The target is spermine synthase, the polyamine enzyme that makes spermine from spermidine; the sequence shown may be just one domain of it. The binding site combines helices, strands and loops, with hydrophobic patches bordered by charged side chains. The binder is a helical miniprotein of 92 residues.

Target sequence: MQAVHLGGGAFTLARYVAATRPRSTQQVVERDAALVSLVRRELPLDPKARIRVRSVDAREGLAKVPDGWAGLVVADVFSGARTPAHLTSAEFLDDVRRALAPGGVYAANLADGPPLTHLRGQIATAAARFAELALIADPAMLRGKRFGNAVLVASDAPLPLAELTRRAASDPHPGRVQHGRELVDFTGGAAP

Starting binder: MEEELEQFLKLLKKYGLEKELKVDEEELKKRFSNHKGDEEFDRLFSNSMADFKIAYILLGDDPSKKGMKEMMKPAILIIKLFNEYKKEKEKK

The two are predicted to dock like this:
Amino acid sequence: MQAVHLGGGAFTLARYVAATRPRSTQQVVERDAALVSLVRRELPLDPKARIRVRSVDAREGLAKVPDGWAGLVVADVFSGARTPAHLTSAEFLDDVRRALAPGGVYAANLADGPPLTHLRGQIATAAARFAELALIADPAMLRGKRFGNAVLVASDAPLPLAELTRRAASDPHPGRVQHGRELVDFTGGAAP
Amino acid sequence: MEEELEQFLKLLKKYGLEKELKVDEEELKKRFSNHKGDEEFDRLFSNSMADFKIAYILLGDDPSKKGMKEMMKPAILIIKLFNEYKKEKEKK
């Protein structure tokens, strides 16, 4: 698997991908150099894992990814309680699409709280760019009852919605998967 | 966040990883309690839990002990060594 991790802190997802998909080639873009230094010292990456770490801004790191290289792009970047503005734009998602291989998947960790205005706007922006979307989140967050994190999944290829729903239900902290008309209705017509 | 920690600890026990990852549950809970509410800690922990969700749900996960172990290590590190992280960040 060719993967790009925008953020990803202590390399949680990159470690998982390397352990379960040992022929993967991965790029991690994490601007927090202190975190990278601590993690590399205290929890060194497997030297045989093909993981390149770049300590630059996520937008800059994404720009260096070759066209069509990535099977997976993950955005997991925050500034305070929200994703930085330059990583929420139509231009950012156009660059994500450029970097994705045909049938590649974009996944974003989106933090928000009631009334979920930021989350709804981000879903609307992605819906204008990708043919298929799914949102994975705690039901209480989706009902507007608390602050939380949602995972937006986007692709131009069909998503395995039945499997995503099954796995989300079996997660120890069960999540709900919204897609199609339900997801459109959730946005309430929000504009990017 | 406490709900996410409780679910994380349930998984740690389910996969039999407490000893292997050198986790004392009560000590880990105490450290977590001391750090929660710090904006940076909350961000780092939440990011690890979101990555856990992406791995488990999106990537079609094999619930193998190997994969589970690798994705649990960073959250444990963050909880145990957050003070060291802060010192590293302040040194510039």

Every structure and binding effect described here is a computed prediction, and none has been measured.

In the starting model, binder helix 3 lies across the target's L13, I136 and V151, while helix 4 runs past the target's R15, L35 and L43. Substitutions are always in the binder. Each mutant is made from, and compared with, the working design, meaning the best one so far.

Q: Do E40Q, F52Y, A55L and Y56V together make a better or a worse binder?

A: A worse one, by prediction. Q40 removes a like-charge pairing with the target's D32, and Y52 gains a hydrogen bond to the target's D171. L55 rests on the target's Y16 as alanine does, while V56 only grazes the target's R167. Binder M71 loses that same Y16, perhaps crowded by the leucine, but no substitution can be singled out.

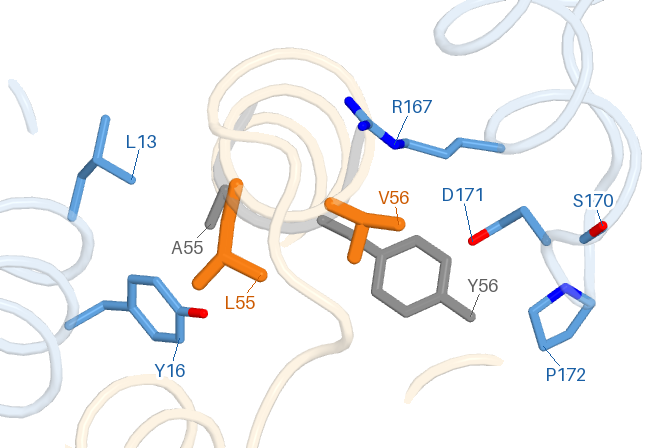
A55L and Y56V near the target's Y16, R167 and D171, with old side chains gray, new ones orange and target residues blue. Only one of the repeated predictions is pictured each time, with dashes for its possible hydrogen bonds; only those that persist from model to model count as bonds in the text.

Q: Is the K53D, D61E, E70N, Y85F mutant a poorer binder than the working design?

A: Yes, it is predicted to be far poorer. D53 puts a negative charge beside the target's D171, a plausible source of repulsion. F85 reaches the target's L38 but lacks the hydroxyl that bonds to the target's D32. N70 lets go of the target's A19, and E61 makes no lasting contact.

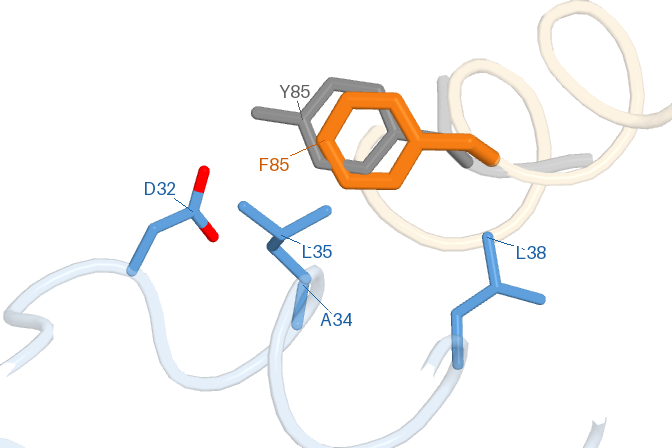
Y85F with the target's D32, A34, L35 and L38.

Q: Would K73M make a stronger or a weaker candidate?

A: Neither; it seems equivalent in the model. Lysine and methionine both lean on the target's L43, which suggests that this contact uses the length of the side chain more than its charge.

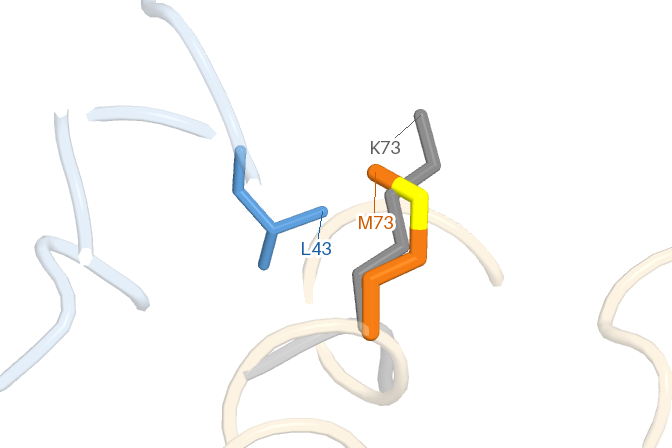
K73M beside the target's L43.

Q: Does Y56R improve binding, or is it a liability?

A: It improves predicted binding. The tyrosine only brushes the target's loop around D171, whereas arginine forms a salt bridge with that aspartate, the likely source of the gain. Other contacts shift too, with binder G60 gaining a backbone hydrogen bond to the target's Y16. The working design now carries Y56R.

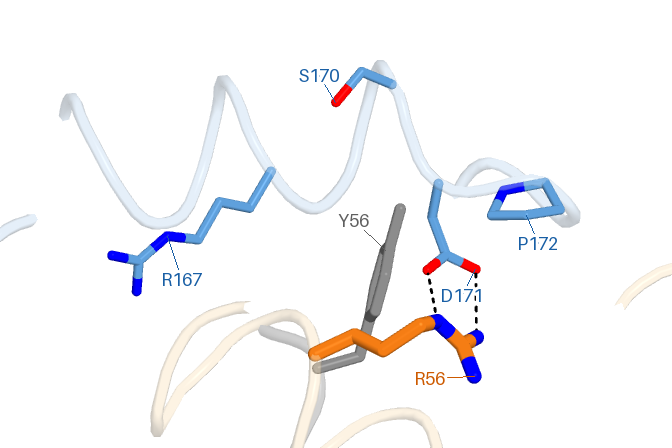
Y56R with the target's R167, S170, D171 and P172.

Q: If built, would the E39W, K53N, K73Y, L77W mutant beat the working design?

A: Probably not; it is predicted to fall short. W77 spreads onto the target's A10, L35 and L38, W39 meets the target's G80, and Y73 keeps the target's L43. N53 loses even lysine's faint contact with the target's D138. The contacts do not clearly explain the decline, but touching more surface is no guarantee of a better fit.

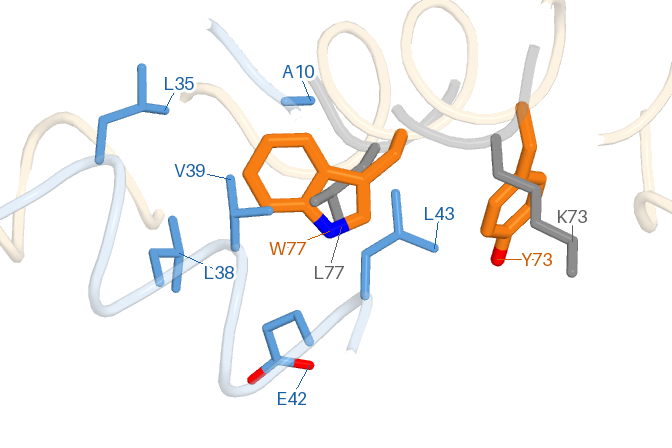
L77W and K73Y with the target's A10, L35, L38, V39, E42 and L43.

Q: In what direction, if any, would E3R, K66E, E70P and Y85W move binding?

A: Downward, the model predicts. R3 trades a salt bridge with the target's R146 for one with the target's D138, and now sits near R146's like charge. W85 loses the target's D32, while E66 and P70 retreat from the target's A19. Proline may also strain helix 4, since it cannot donate a backbone hydrogen bond.

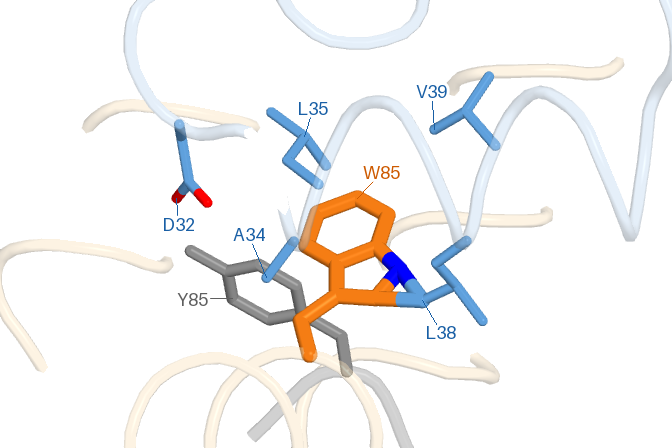
Y85W with the target's D32, A34, L35, L38 and V39.

Q: Can you say whether L77F makes a better or a worse binder?

A: Neither; predicted binding stays comparable. Phenylalanine keeps leucine's contacts with the target's V39 and E42 and adds the target's A10, L38 and L43. Binder M71 and P74 each give up a contact, however. The patch apparently accepts a ring without rewarding it.

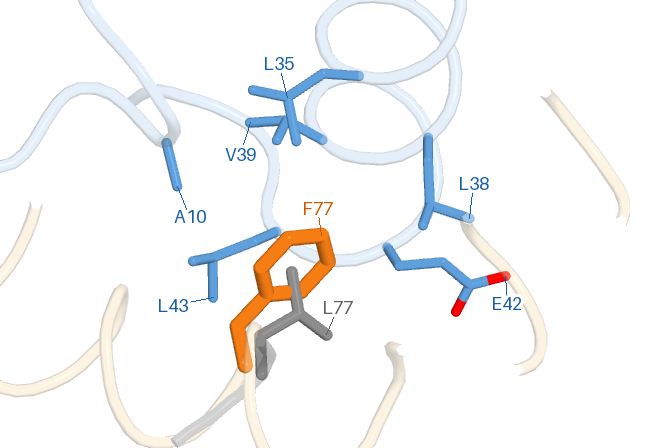
L77F with the target's A10, L38, V39, E42 and L43.

Q: Is the F52L, A55E, L81T, K89R mutant a poorer binder than the working design?

A: Yes, much poorer in the prediction. L52 loses the target's T12, and the small, polar T81 drops the target's E42 and scarcely reaches its L38. E55 hydrogen-bonds to the target's Y16, but brings a charge to a spot where it may be costly to bury. R89 preserves lysine's salt bridge with the target's D32, making it the least likely culprit.

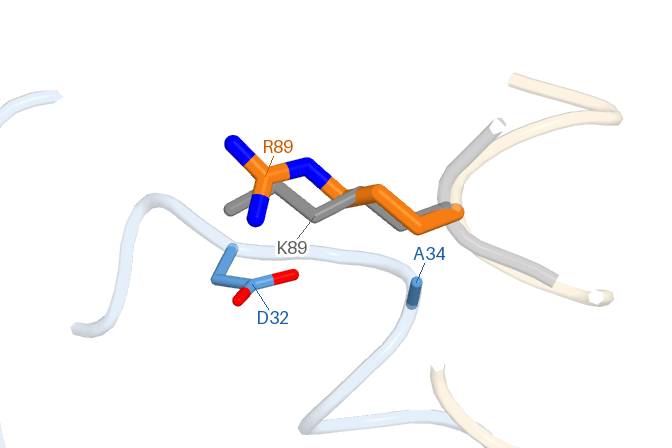
K89R with the target's D32 and A34.

Q: Would K91Q make a stronger or a weaker candidate?

A: Neither; the two are computed to be equivalent. This position lies at the end of binder helix 4, where neither lysine nor glutamine holds on to the target.

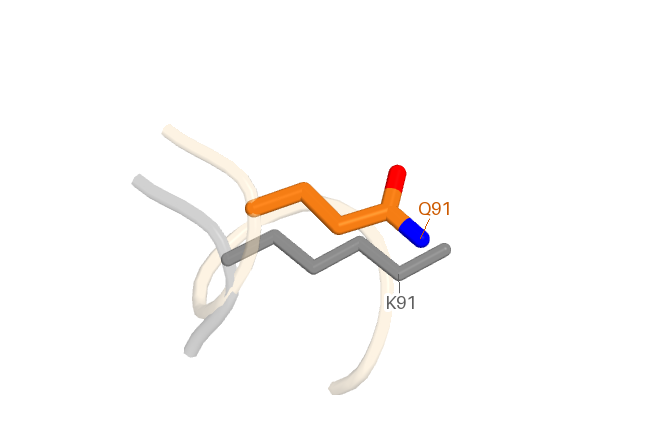
K91Q, with no target residue close enough to draw.

Q: Does K73R help binding, or is it a liability?

A: Neither; it is predicted to be neutral. Arginine keeps the positive charge and lies against the target's L43, just as lysine and methionine do, so the position appears tolerant of long side chains.

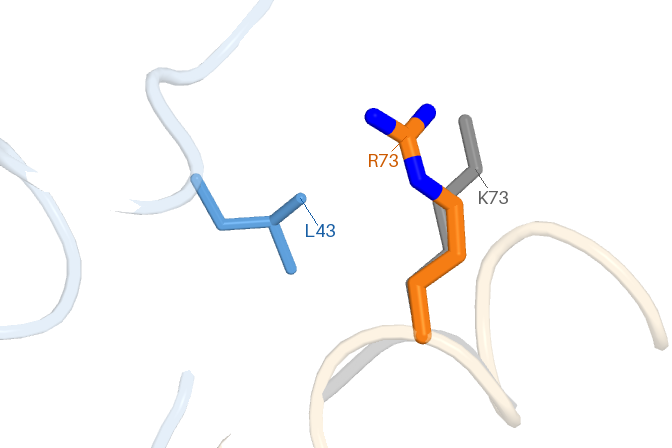
K73R beside the target's L43.

Q: If built, would the A50V, I57V, L77F, L81Y mutant outdo the working design?

A: Probably not; they are expected to be even. V50 adds the target's N109, and F77 again broadens its contact. The shorter V57 keeps its backbone hydrogen bond to the target's R167 but loses the target's hydrophobic I136 and L164, and Y81 loses the target's L38. Gains and losses may cancel.

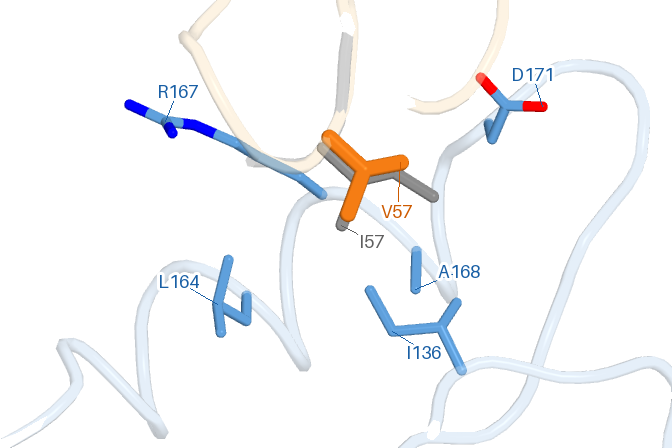
I57V with the target's I136, L164, R167 and A168.

Q: Which way, if at all, would E88M move binding?

A: Predicted binding stays put. Glutamate makes a salt bridge with the target's R41 and a hydrogen bond to its S37. Methionine gives up both and settles against the target's S37 and L38. Either the new packing compensates or those polar contacts contribute little.

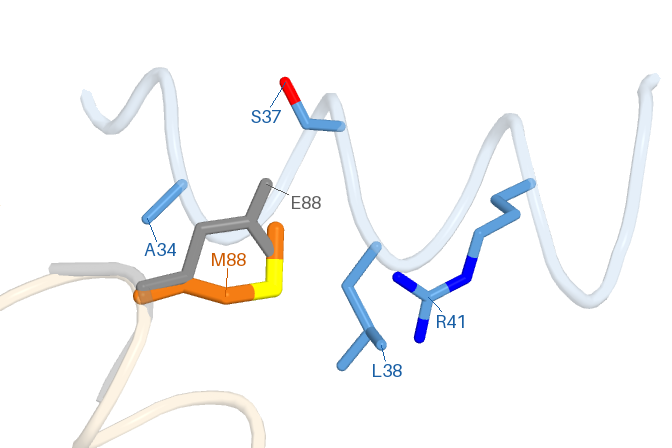
E88M with the target's A34, S37, L38 and R41.

Q: Do K14Q, K53T, R56I and Y85L together make a better or a worse binder?

A: Neither; it is modelled as comparable. I56 forfeits the salt bridge with the target's D171, and L85 swaps the hydrogen bond to the target's D32 for contact with its L38. Meanwhile, Q14 in helix 1 bonds to the backbone of the target's D171, and T53 nestles against the target's I136 and V151. These gains may offset the losses, so neither lost bond appears indispensable.

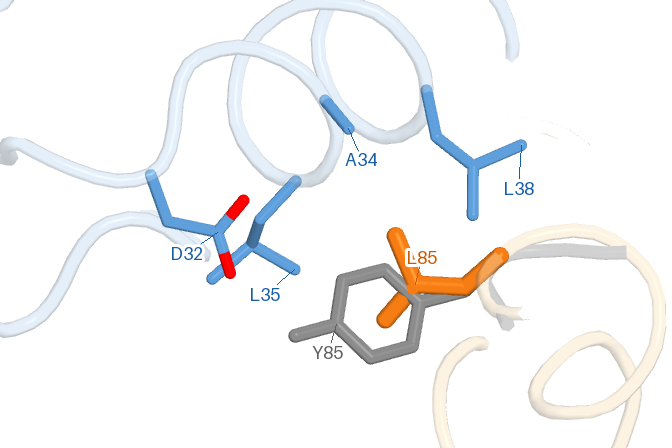
Y85L with the target's D32, A34, L35 and L38.

Q: Is the E3I, R43Y, D51N, R56Q mutant a poorer binder than the working design?

A: Yes, it is predicted to be poorer. N51 replaces a like-charge pairing with the target's D76 by a hydrogen bond, which looks favorable. But I3 and Q56 lose salt bridges with the target's R146 and D171, respectively, and Y43 loses a hydrogen bond to the backbone of the target's G80. Together these losses may outweigh the gain.

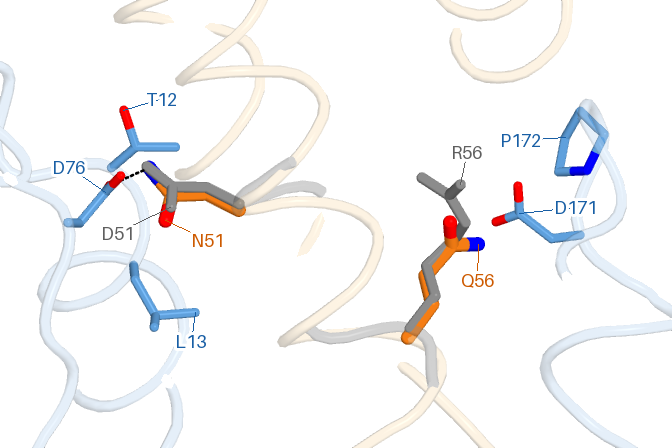
D51N and R56Q with the target's T12, L13, D76 and D171.

Q: Would A50V, K53R, G60P and M71A make a stronger or a weaker candidate?

A: Stronger, it seems from the model. Where lysine makes only glancing contact, R53 forms a salt bridge with the target's D138 and hydrogen-bonds to the backbone of its H173 and P174. V50 adds the target's N109. P60 exchanges a backbone bond to the target's Y16 for contact with its R167, and A71 keeps the target's Y16 but loses its T12. R53 offers the most appealing explanation, though it is not tested alone. All four substitutions enter the working design.

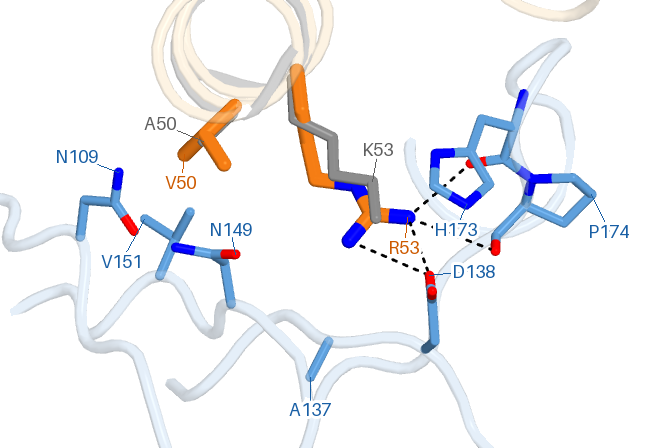
K53R and A50V with the target's N109, D138, N149, H173 and P174.

Q: Do N47W, A55K, G67L and P74V improve binding, or are they a liability?

A: Together they are a large predicted liability. W47 reaches the target's G8, G9 and A10, trading a hydrogen bond with the target's N109 for one with its D76. L67 gains the target's Y16, but K55 loses both its packing and its backbone bond there. V74 loses the target's R15 and L43. The added bulk may unseat helix 3, whose L44 and D51 also shed contacts.

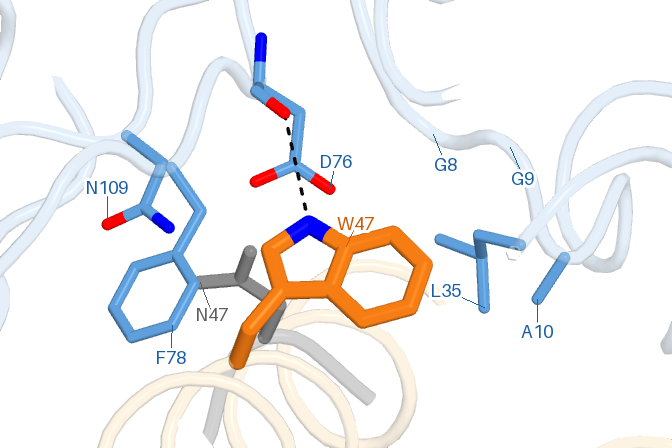
N47W with the target's G8, G9, A10, D76, F78 and N109.

Q: If built, would the P63L mutant beat the working design?

A: Probably not; the prediction has them even. Proline in this binder loop makes no lasting contact, while leucine touches the target's T20. That peripheral gain seems to count for little, and binder A71 loses the target's Y16.

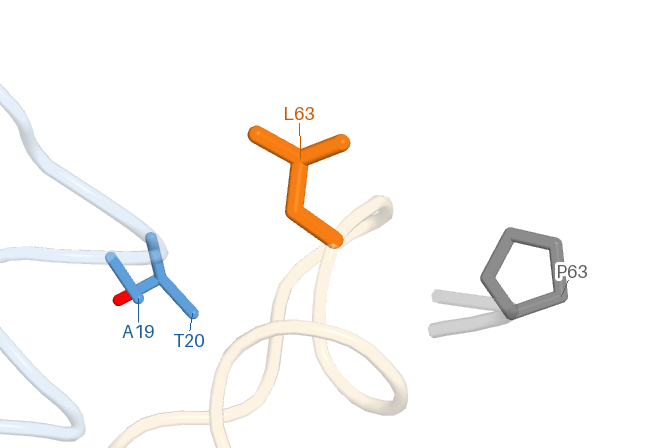
P63L near the target's A19 and T20, with the old binder laid onto the new pose.

The best design overall carries A50V, K53R, Y56R, G60P and M71A. It is predicted to bind better than the starting binder, and its interface is modelled with confidence.

Final binder: MEEELEQFLKLLKKYGLEKELKVDEEELKKRFSNHKGDEEFDRLFSNSMVDFRIARILLPDDPSKKGMKEAMKPAILIIKLFNEYKKEKEKK

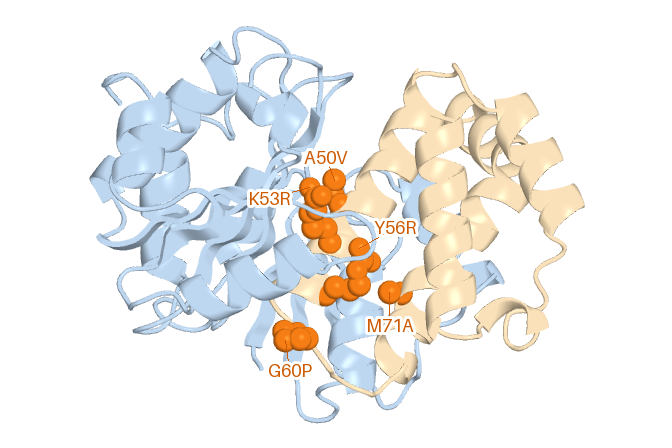
The whole final complex, with the target pale blue, the binder pale orange and side chains that differ from the start as orange spheres.

For this target, the predictions favor a hydrophobic face on binder helix 3 with positive charge alongside. Binder I54, I57 and L58 cover the target's L13, I136, V151, V153 and L164, although these positions are little tested. Arginine at binder position 56, paired with the target's D171, is the only substitution predicted to help on its own. Arginine at 53, facing the target's D138, and valine at 50 have support as part of a group.

On helix 4, the predictions are compatible with a long side chain at 73 and leucine or phenylalanine at 77, facing the target's V39 and L43. The best design keeps L81 against the target's L38, and Y85 and K89 against the target's D32, though leucine at 85 appears in a comparable mutant. Binder positions 63, 88 and 91 accept the changes tried.

The predictions argue for caution with negative charge at binder position 53, anything larger than alanine at 55, proline at 70, and tryptophan at 47, 77 or 85. Each appears only in poorer mutants, but always alongside other substitutions. Overall, they favor matching the target's aspartates with positive charge over simply adding bulk.